Designing a nanobody against a thioesterase domain-containing protein

A tryptophan on a strand near the N terminus marks the binding site on this target, a thioesterase domain-containing protein or one domain of it. Around it lie strands and loops carrying tyrosines, a lysine and several glutamates.

Target sequence: MNAEYPHWQTVPLRWKDNDVYGHVNNVVHYSVMDTVINTWLIERGRLDIETGEVIGLCVESQCKYHASVSFPGELEVGLRVGHLGRSSVRYEVGMYSKETVIAEGHFVHVFVDRESRRPVPVEGLLRSALEELRTGLG

Starting nanobody: QVQLVEYGGGSVQAGGYLRLSCVASGSFYSLGRMGWYRQAPGKERELVASIFGNSYTKYADSVKGRFTISRDNAKNTVYLQMNSLKPEDTAVYYCAARRGARGEYQYWGQGTQVTVSS

Predicted structure:
Amino acid sequence: MNAEYPHWQTVPLRWKDNDVYGHVNNVVHYSVMDTVINTWLIERGRLDIETGEVIGLCVESQCKYHASVSFPGELEVGLRVGHLGRSSVRYEVGMYSKETVIAEGHFVHVFVDRESRRPVPVEGLLRSALEELRTGLG
Amino acid sequence: QVQLVEYGGGSVQAGGYLRLSCVASGSFYSLGRMGWYRQAPGKERELVASIFGNSYTKYADSVKGRFTISRDNAKNTVYLQMNSLKPEDTAVYYCAARRGARGEYQYWGQGTQVTVSS
């Protein structure tokens, strides 16, 4: 339950995130994980989402919900890499309200050539940034 | 890997103020929880204040209303603003950090002396 993450990002909740029952809807959790993952890839990994030849495709995602959370407030989101393959990455994500885990999930990306959609090796700054999330070394 | 260095200690008269800072070097990304502990001679080290994320704070009862913890994640720095200082606040103050929301602290600074004279 108290997993360690080399990277944390605060994500504010929004008025619209509450559903009709007064709690954050489960699709918002996926959006939060996706945002934190892609922020890291762009900012630290220098992934060029506009013109780069390499793109990341999500091939799997999962979320387990432990507790409800509501606007107003913030989520503290922990991010790590559980597995880094030649072309694939498994991200593990913990979502916390204060100190309490409210959800945990994972994403799997396969990095591919933008045009052909064939898998390509993860290299360079992108690979270094992902290794920082796997090892916790900067 | 991660090194914590405290700044801002010193001597001050009762009723005065000090601001401590703790800079984490060797890491460019946020640590989960950071905090301040203190140890007076002959006493055990005790929590003074901690912060998780941007705003979830905890304080020892003896410092509530007088001390404020804050952090600047862009600089990997945590601050302790100490107002209305009392001789009882005299101690070595240690910065601590961990990657998890809970659990044992993994990183500790060397400490900085705060002395409050009456």

All structures and binding outcomes here are computed, and none has been tested by experiment. Numbering runs sequentially along each chain and follows no antibody scheme. Each variant is made from, and compared with, the working design, meaning the best nanobody so far. All substitutions lie in the nanobody's binding loops, CDR1 to CDR3.

1. What do Asn54Asp in CDR2 and Arg99Tyr in CDR3 do? Predicted binding is weaker, so the starting design stays. Asn54 hydrogen-bonds to target Thr10, while Arg99 bonds through its backbone to target Trp8 and through its side chain to the backbone of target Gly136. The variant cannot be placed reliably, but adding negative charge and removing positive charge may suit this glutamate-rich site poorly.

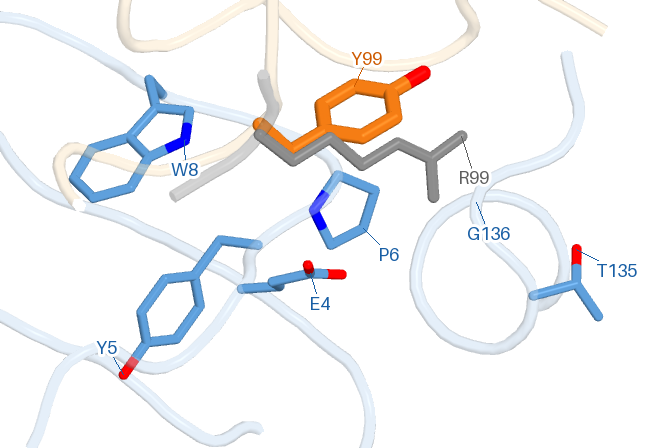
Arg99Tyr is laid onto the earlier pose near target Trp8 and Gly136, with the old side chain gray, the new one orange and target residues blue. Here and below, any dashes link polar atoms that lie close in one sampled model; some don't hold up in repeat predictions, and the text doesn't count them.

2. What if Arg99Tyr comes with Gly53Lys in CDR2? Computed binding goes down, and both are dropped. Gly53 only brushes target Thr10 and Glu76, and the new contacts are uncertain. Arg99Tyr is common to both setbacks, which makes it a suspect, though it is not tested alone.

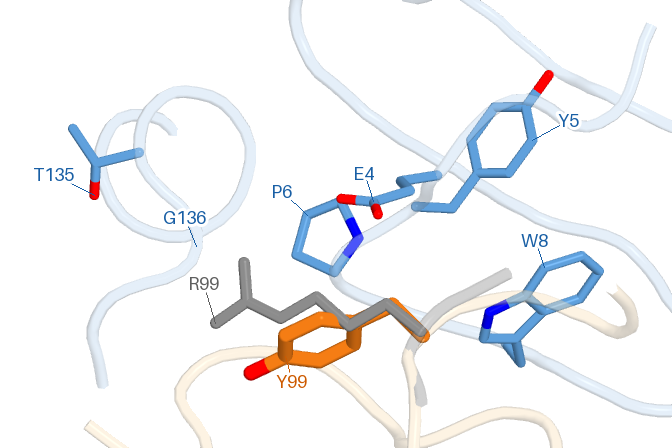
Arg99Tyr from this variant is overlaid on the earlier pose beside target Glu4, Trp8 and Gly136.

3. How do Tyr29Leu in CDR1 and Phe52Thr in CDR2 fare? The variant is a poorer predicted binder and is set aside. Tyr29 rests on target Pro6 and Trp40 and hydrogen-bonds to the Gly136 backbone, while Phe52 lies against target Trp8, Glu76, Tyr96, Lys98 and Glu99. No dependable pose emerges, but the smaller side chains probably cover less surface than the rings.

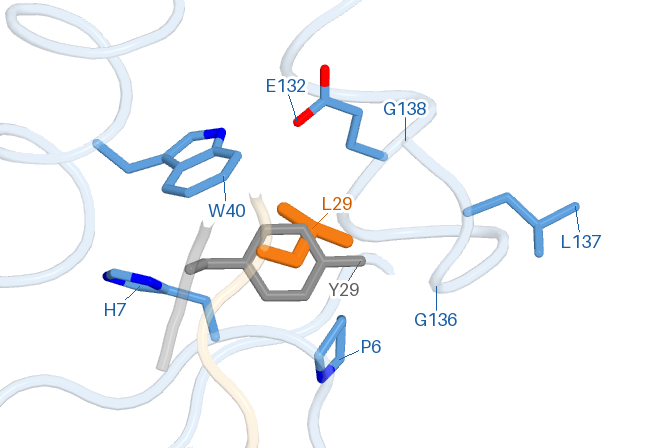
Tyr29Leu is shown with target Pro6, Trp40 and Gly136.

4. What follows from Phe28Tyr and Gly32Pro, both in CDR1? The variant is predicted to bind more tightly and becomes the working design. The ring at 28 trades target Arg44 and Glu132 for Trp40, keeping Gly138. Pro32 presses against target Trp8, which glycine only grazes, and that tryptophan also gains binder Ala101 while losing binder Phe52. Proline may help by offering a nonpolar ring and stiffening the loop, although either substitution could be responsible.

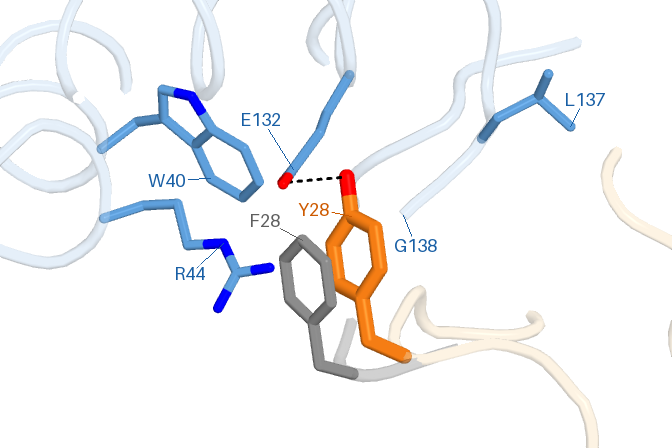
Phe28Tyr appears among target Trp40, Arg44, Glu132 and Gly138.

5. What is the effect of Phe52Tyr and Ser55Thr in CDR2? Computed binding goes down sharply, and neither is kept. Phe52 sits against target Glu76, Tyr96, Lys98 and Glu99, whereas Ser55 scarcely reaches target Glu74. An added hydroxyl or methyl might crowd this region, but the variant's placement is too uncertain to tell.

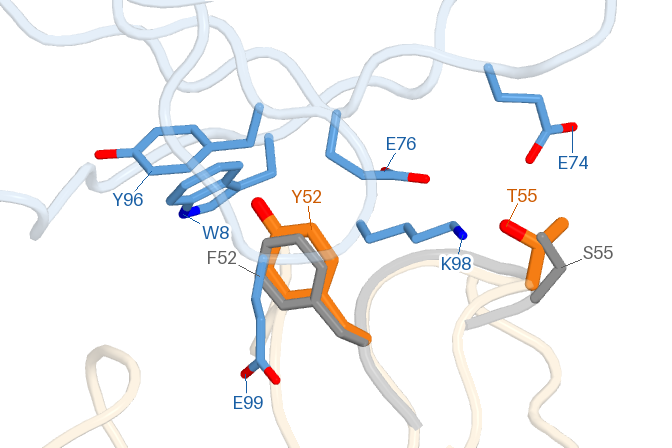
Phe52Tyr and Ser55Thr are laid onto the earlier pose near target Glu74, Glu76 and Tyr96.

6. How does the nanobody respond to Ser30Pro in CDR1 and Gly100Arg in CDR3? It is inferior by the score, so the working design stands. Ser30 hydrogen-bonds to the backbone of target Trp8, and Gly100 skims target Ala3 and Glu4. The new contacts are unresolved, though proline lacks serine's hydroxyl and arginine needs much more room than glycine.

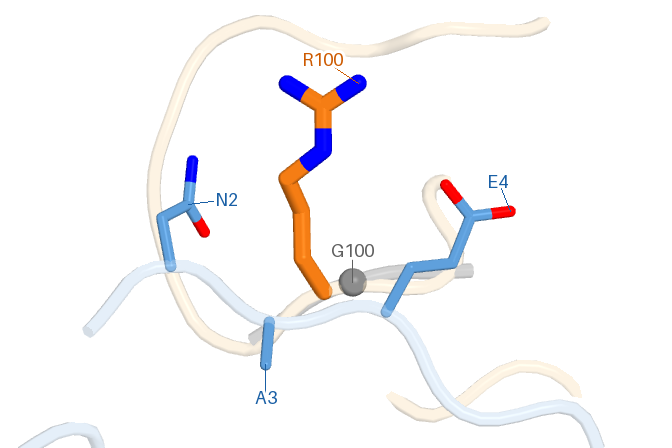
Gly100Arg is drawn beside target Asn2, Ala3 and Glu4.

7. What happens when Phe52Tyr is paired with Ser55Lys? The variant is predicted to bind far more weakly and is discarded. Lysine could in principle pair with target Glu74, which Ser55 lightly touches, but no trustworthy pose shows this. The recurrence of Phe52Tyr suggests that a hydroxyl fits badly in the patch around target Tyr96, although position 55 changes both times too.

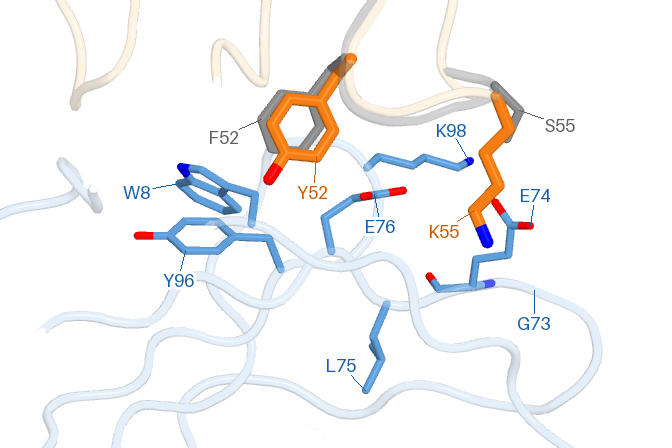
Phe52Tyr and Ser55Lys are overlaid on the earlier pose with target Glu74, Glu76, Tyr96 and Lys98.

8. Where do Arg33Gly in CDR1 and Phe52Ser lead? Predicted binding is much weaker, and the working design is unchanged. Arg33 lies against target Glu99 and forms a salt bridge with it, while Phe52 covers that glutamate and its neighbors. The variant has no reliable placement, plausibly because two large side chains vanish from the same patch.

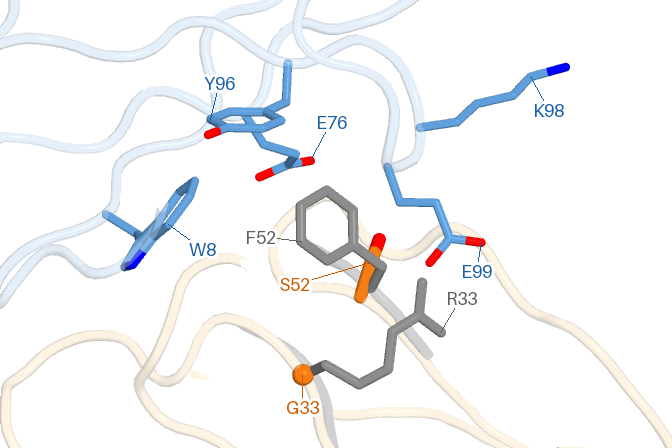
Phe52Ser and Arg33Gly are shown with target Tyr96, Lys98 and Glu99.

9. What comes of Ser30Gly in CDR1 and Arg98Ala in CDR3? Computed binding goes up, and both are carried forward. Gly30 gives up serine's hydrogen bond to the backbone of target Trp8, keeping only a faint contact. Neither residue at 98 touches the target consistently, and binder Arg33 loses its salt bridge to target Glu99. These contacts do not explain the gain, which may reflect loop shape.

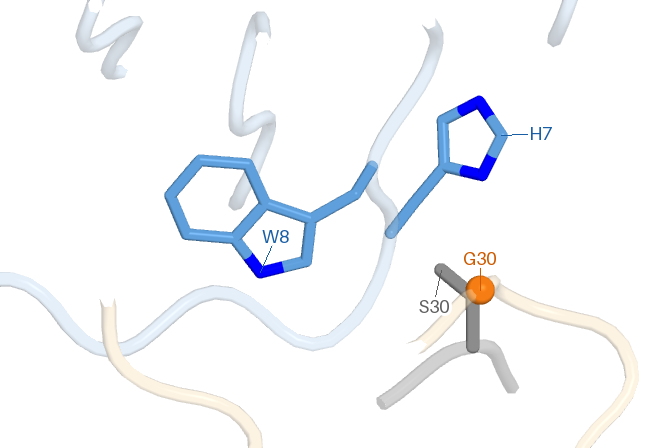
Ser30Gly appears next to target His7 and Trp8.

10. How do Tyr28Thr and Arg99Met compare with the working design? The variant is inferior by the score and is not kept. Thr28 hardly reaches target Gly138, on which the tyrosine rests. Met99 retains the backbone hydrogen bond to target Trp8 and meets Ala3, but loses arginine's bond to target Gly136. Hydrogen bonds from binder Ala101 to target Ala3 and binder Gln106 to target Glu4 also disappear, so the polar losses may outweigh the new packing.

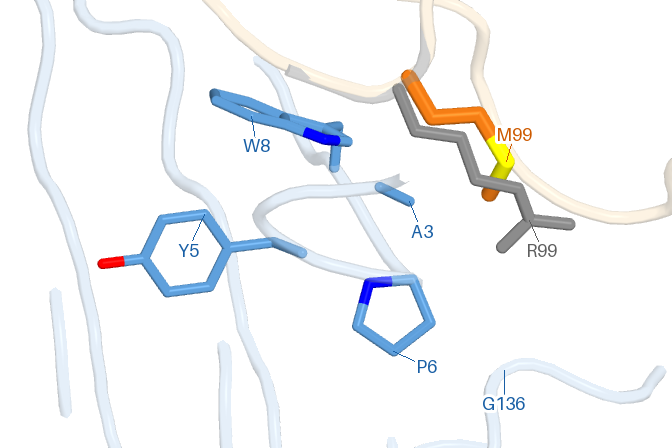
Arg99Met is drawn with target Ala3, Trp8 and Gly136.

11. What do Gly53Ala and Ser55Asp do in CDR2? They give a far poorer predicted binder and are dropped. Gly53 lightly touches target Glu76, as Ser55 does target Glu74. Without a dependable new pose, the reasons are conjecture: aspartate may repel these glutamates, and alanine may strain a turn suited to glycine.

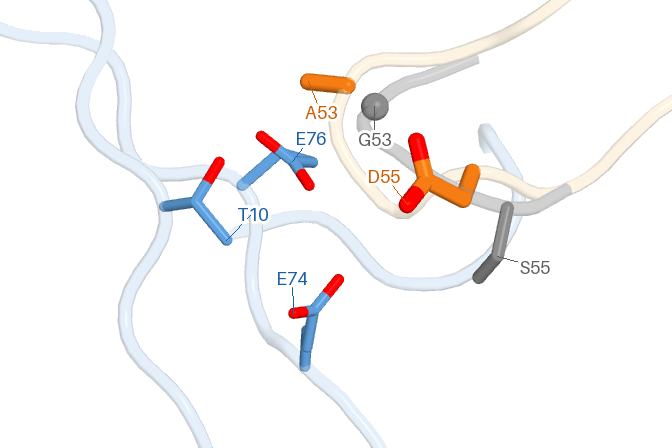
Gly53Ala and Ser55Asp are laid onto the earlier pose near target Thr10, Glu74 and Glu76.

12. What results from Phe52Trp and Lys58Arg in CDR2? Computed binding goes down steeply, so the working design stays. Trp52 meets the same target residues as phenylalanine, namely Glu76, Tyr96, Lys98 and Glu99, and Arg58 preserves lysine's salt bridge to target Glu99. The unchanged partners leave the drop unexplained, though the bulkier groups may fit them less well.

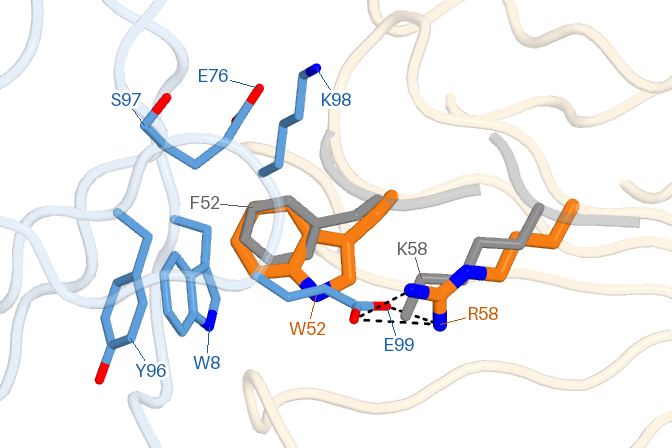
Phe52Trp and Lys58Arg appear with target Glu76, Tyr96, Lys98 and Glu99.

13. How does Gly30Pro fare together with Phe52Tyr? Predicted binding is far weaker, and neither is adopted. Gly30 grazes target Trp8 and Phe52 occupies the patch around target Tyr96, but their replacements cannot be located with confidence. Phe52Tyr now accompanies large losses with three different partners, which implicates it. Proline at 30 also figures in an earlier loss and may contribute.

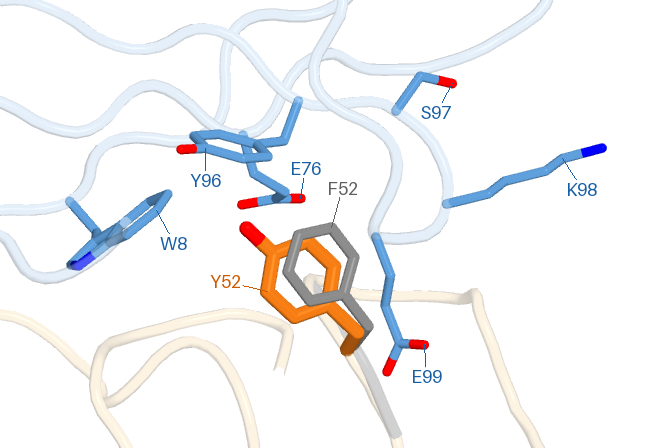
Phe52Tyr is overlaid on the earlier pose among target Trp8, Glu76, Tyr96 and Lys98.

14. What is the effect of Tyr29Lys in CDR1 and Ala101Asn in CDR3? The variant is a better predicted binder and becomes the working design, in a shifted pose. Tyr29 lies against target Pro6, His7, Trp40, Glu132 and Gly138, with hydrogen bonds to His7, Trp8 and Glu132, whereas Lys29 simply bonds backbone to backbone with target Tyr5. Asn101 keeps alanine's contact with target Tyr96 and exchanges a backbone bond to target Ala3 for a side-chain bond to the Glu99 backbone. Binder Gly30 also pairs with the target Tyr5 backbone, and binder Pro32 gains target Ala3 and Glu4, while binder Gln106 loses its bond to that glutamate. The benefit may come from the rearrangement as a whole.

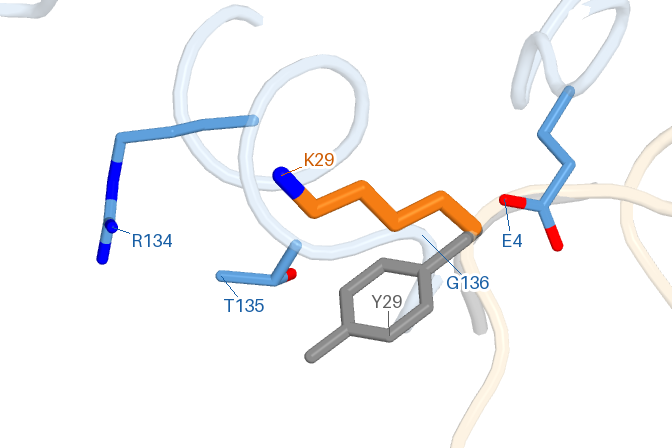
Tyr29Lys is shown near target Glu4, Thr135 and Gly136, with the old binder laid onto the new pose.

15. What happens with Tyr28Phe, which restores the starting residue, and Arg102Asn in CDR3? Predicted binding is stronger, and both are kept. Tyr28 brushes target Thr135 and Gly136, and Phe28 touches Glu4 and Thr135 just as lightly. Position 102 has no lasting target contact before or after. Binder Lys29 gains a backbone hydrogen bond to target Glu4, so the effect may be indirect.

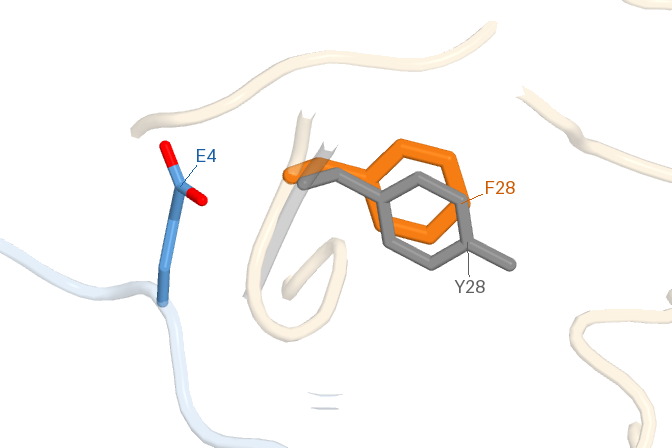
Tyr28Phe is drawn beside target Glu4.

16. What follows from Pro32Phe and Asn101Gly? The variant is predicted to bind much more weakly and is rejected. Pro32 nestles against target Ala3, Glu4 and Trp8, and Asn101 holds target Tyr96 and the Glu99 backbone. The variant adopts a different pose, with Phe32 on target Leu57, Val59, Val110 and Val112, and Gly101 just reaching Leu57, Cys58 and Val59. This hydrophobic patch apparently cannot make up for the contacts left behind.

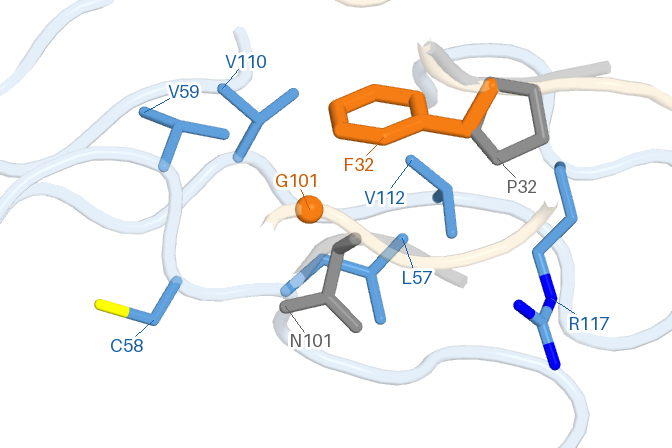
Pro32Phe and Asn101Gly appear near target Leu57, Val59, Val110 and Val112, with the old binder laid onto the new pose.

The best design overall is variant 15: QVQLVEYGGGSVQAGGYLRLSCVASGSFKGLPRMGWYRQAPGKERELVASIFGNSYTKYADSVKGRFTISRDNAKNTVYLQMNSLKPEDTAVYYCAAARGNNGEYQYWGQGTQVTVSS

It carries Tyr29Lys, Ser30Gly, Gly32Pro, Arg98Ala, Ala101Asn and Arg102Asn. It is a far better predicted binder than the starting nanobody, and its interface is modeled with confidence.

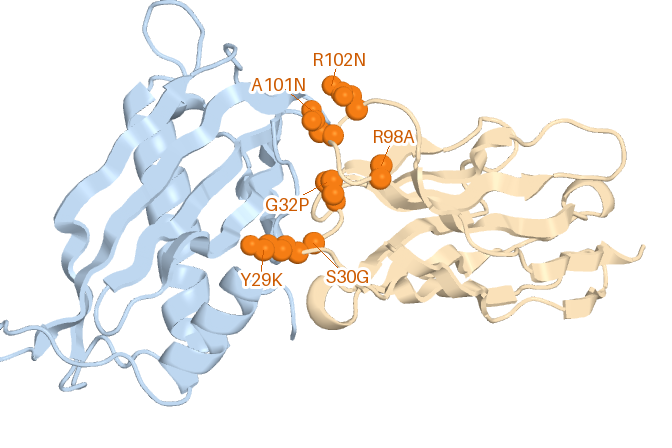
The final complex has the target in pale blue, the binder in pale orange and side chains that differ from the start as orange spheres.

What, then, does this target want? Because substitutions come in pairs, each preference is an inference. In CDR2, the predictions favor keeping the starting residues, above all Phe52, whose plain aromatic ring meets target Trp8, Glu76, Tyr96, Lys98 and Glu99. Small, neutral, polar Asn54 and Ser55 hydrogen-bond to target Thr10 and Glu76. The ring of binder Tyr56 lies on target Glu76, Lys98 and Glu99, and binder Lys58 supplies a positive partner for Glu99.

In CDR1, the predictions favor backbone bonds from Lys29 and Gly30 to target Glu4 and Tyr5, with a compact proline at 32 against target Ala3, Glu4 and Trp8. In CDR3, they favor Arg99, salt-bridged to target Glu4, and Asn101, which rests on target Tyr96 and bonds to the Glu99 backbone. The arginines at binder positions 98 and 102 appear dispensable. The predictions argue against replacing Phe52 or Arg99, enlarging Gly53, placing acids at 54 or 55, putting proline at 30, or combining a bulky ring at 32 with glycine at 101.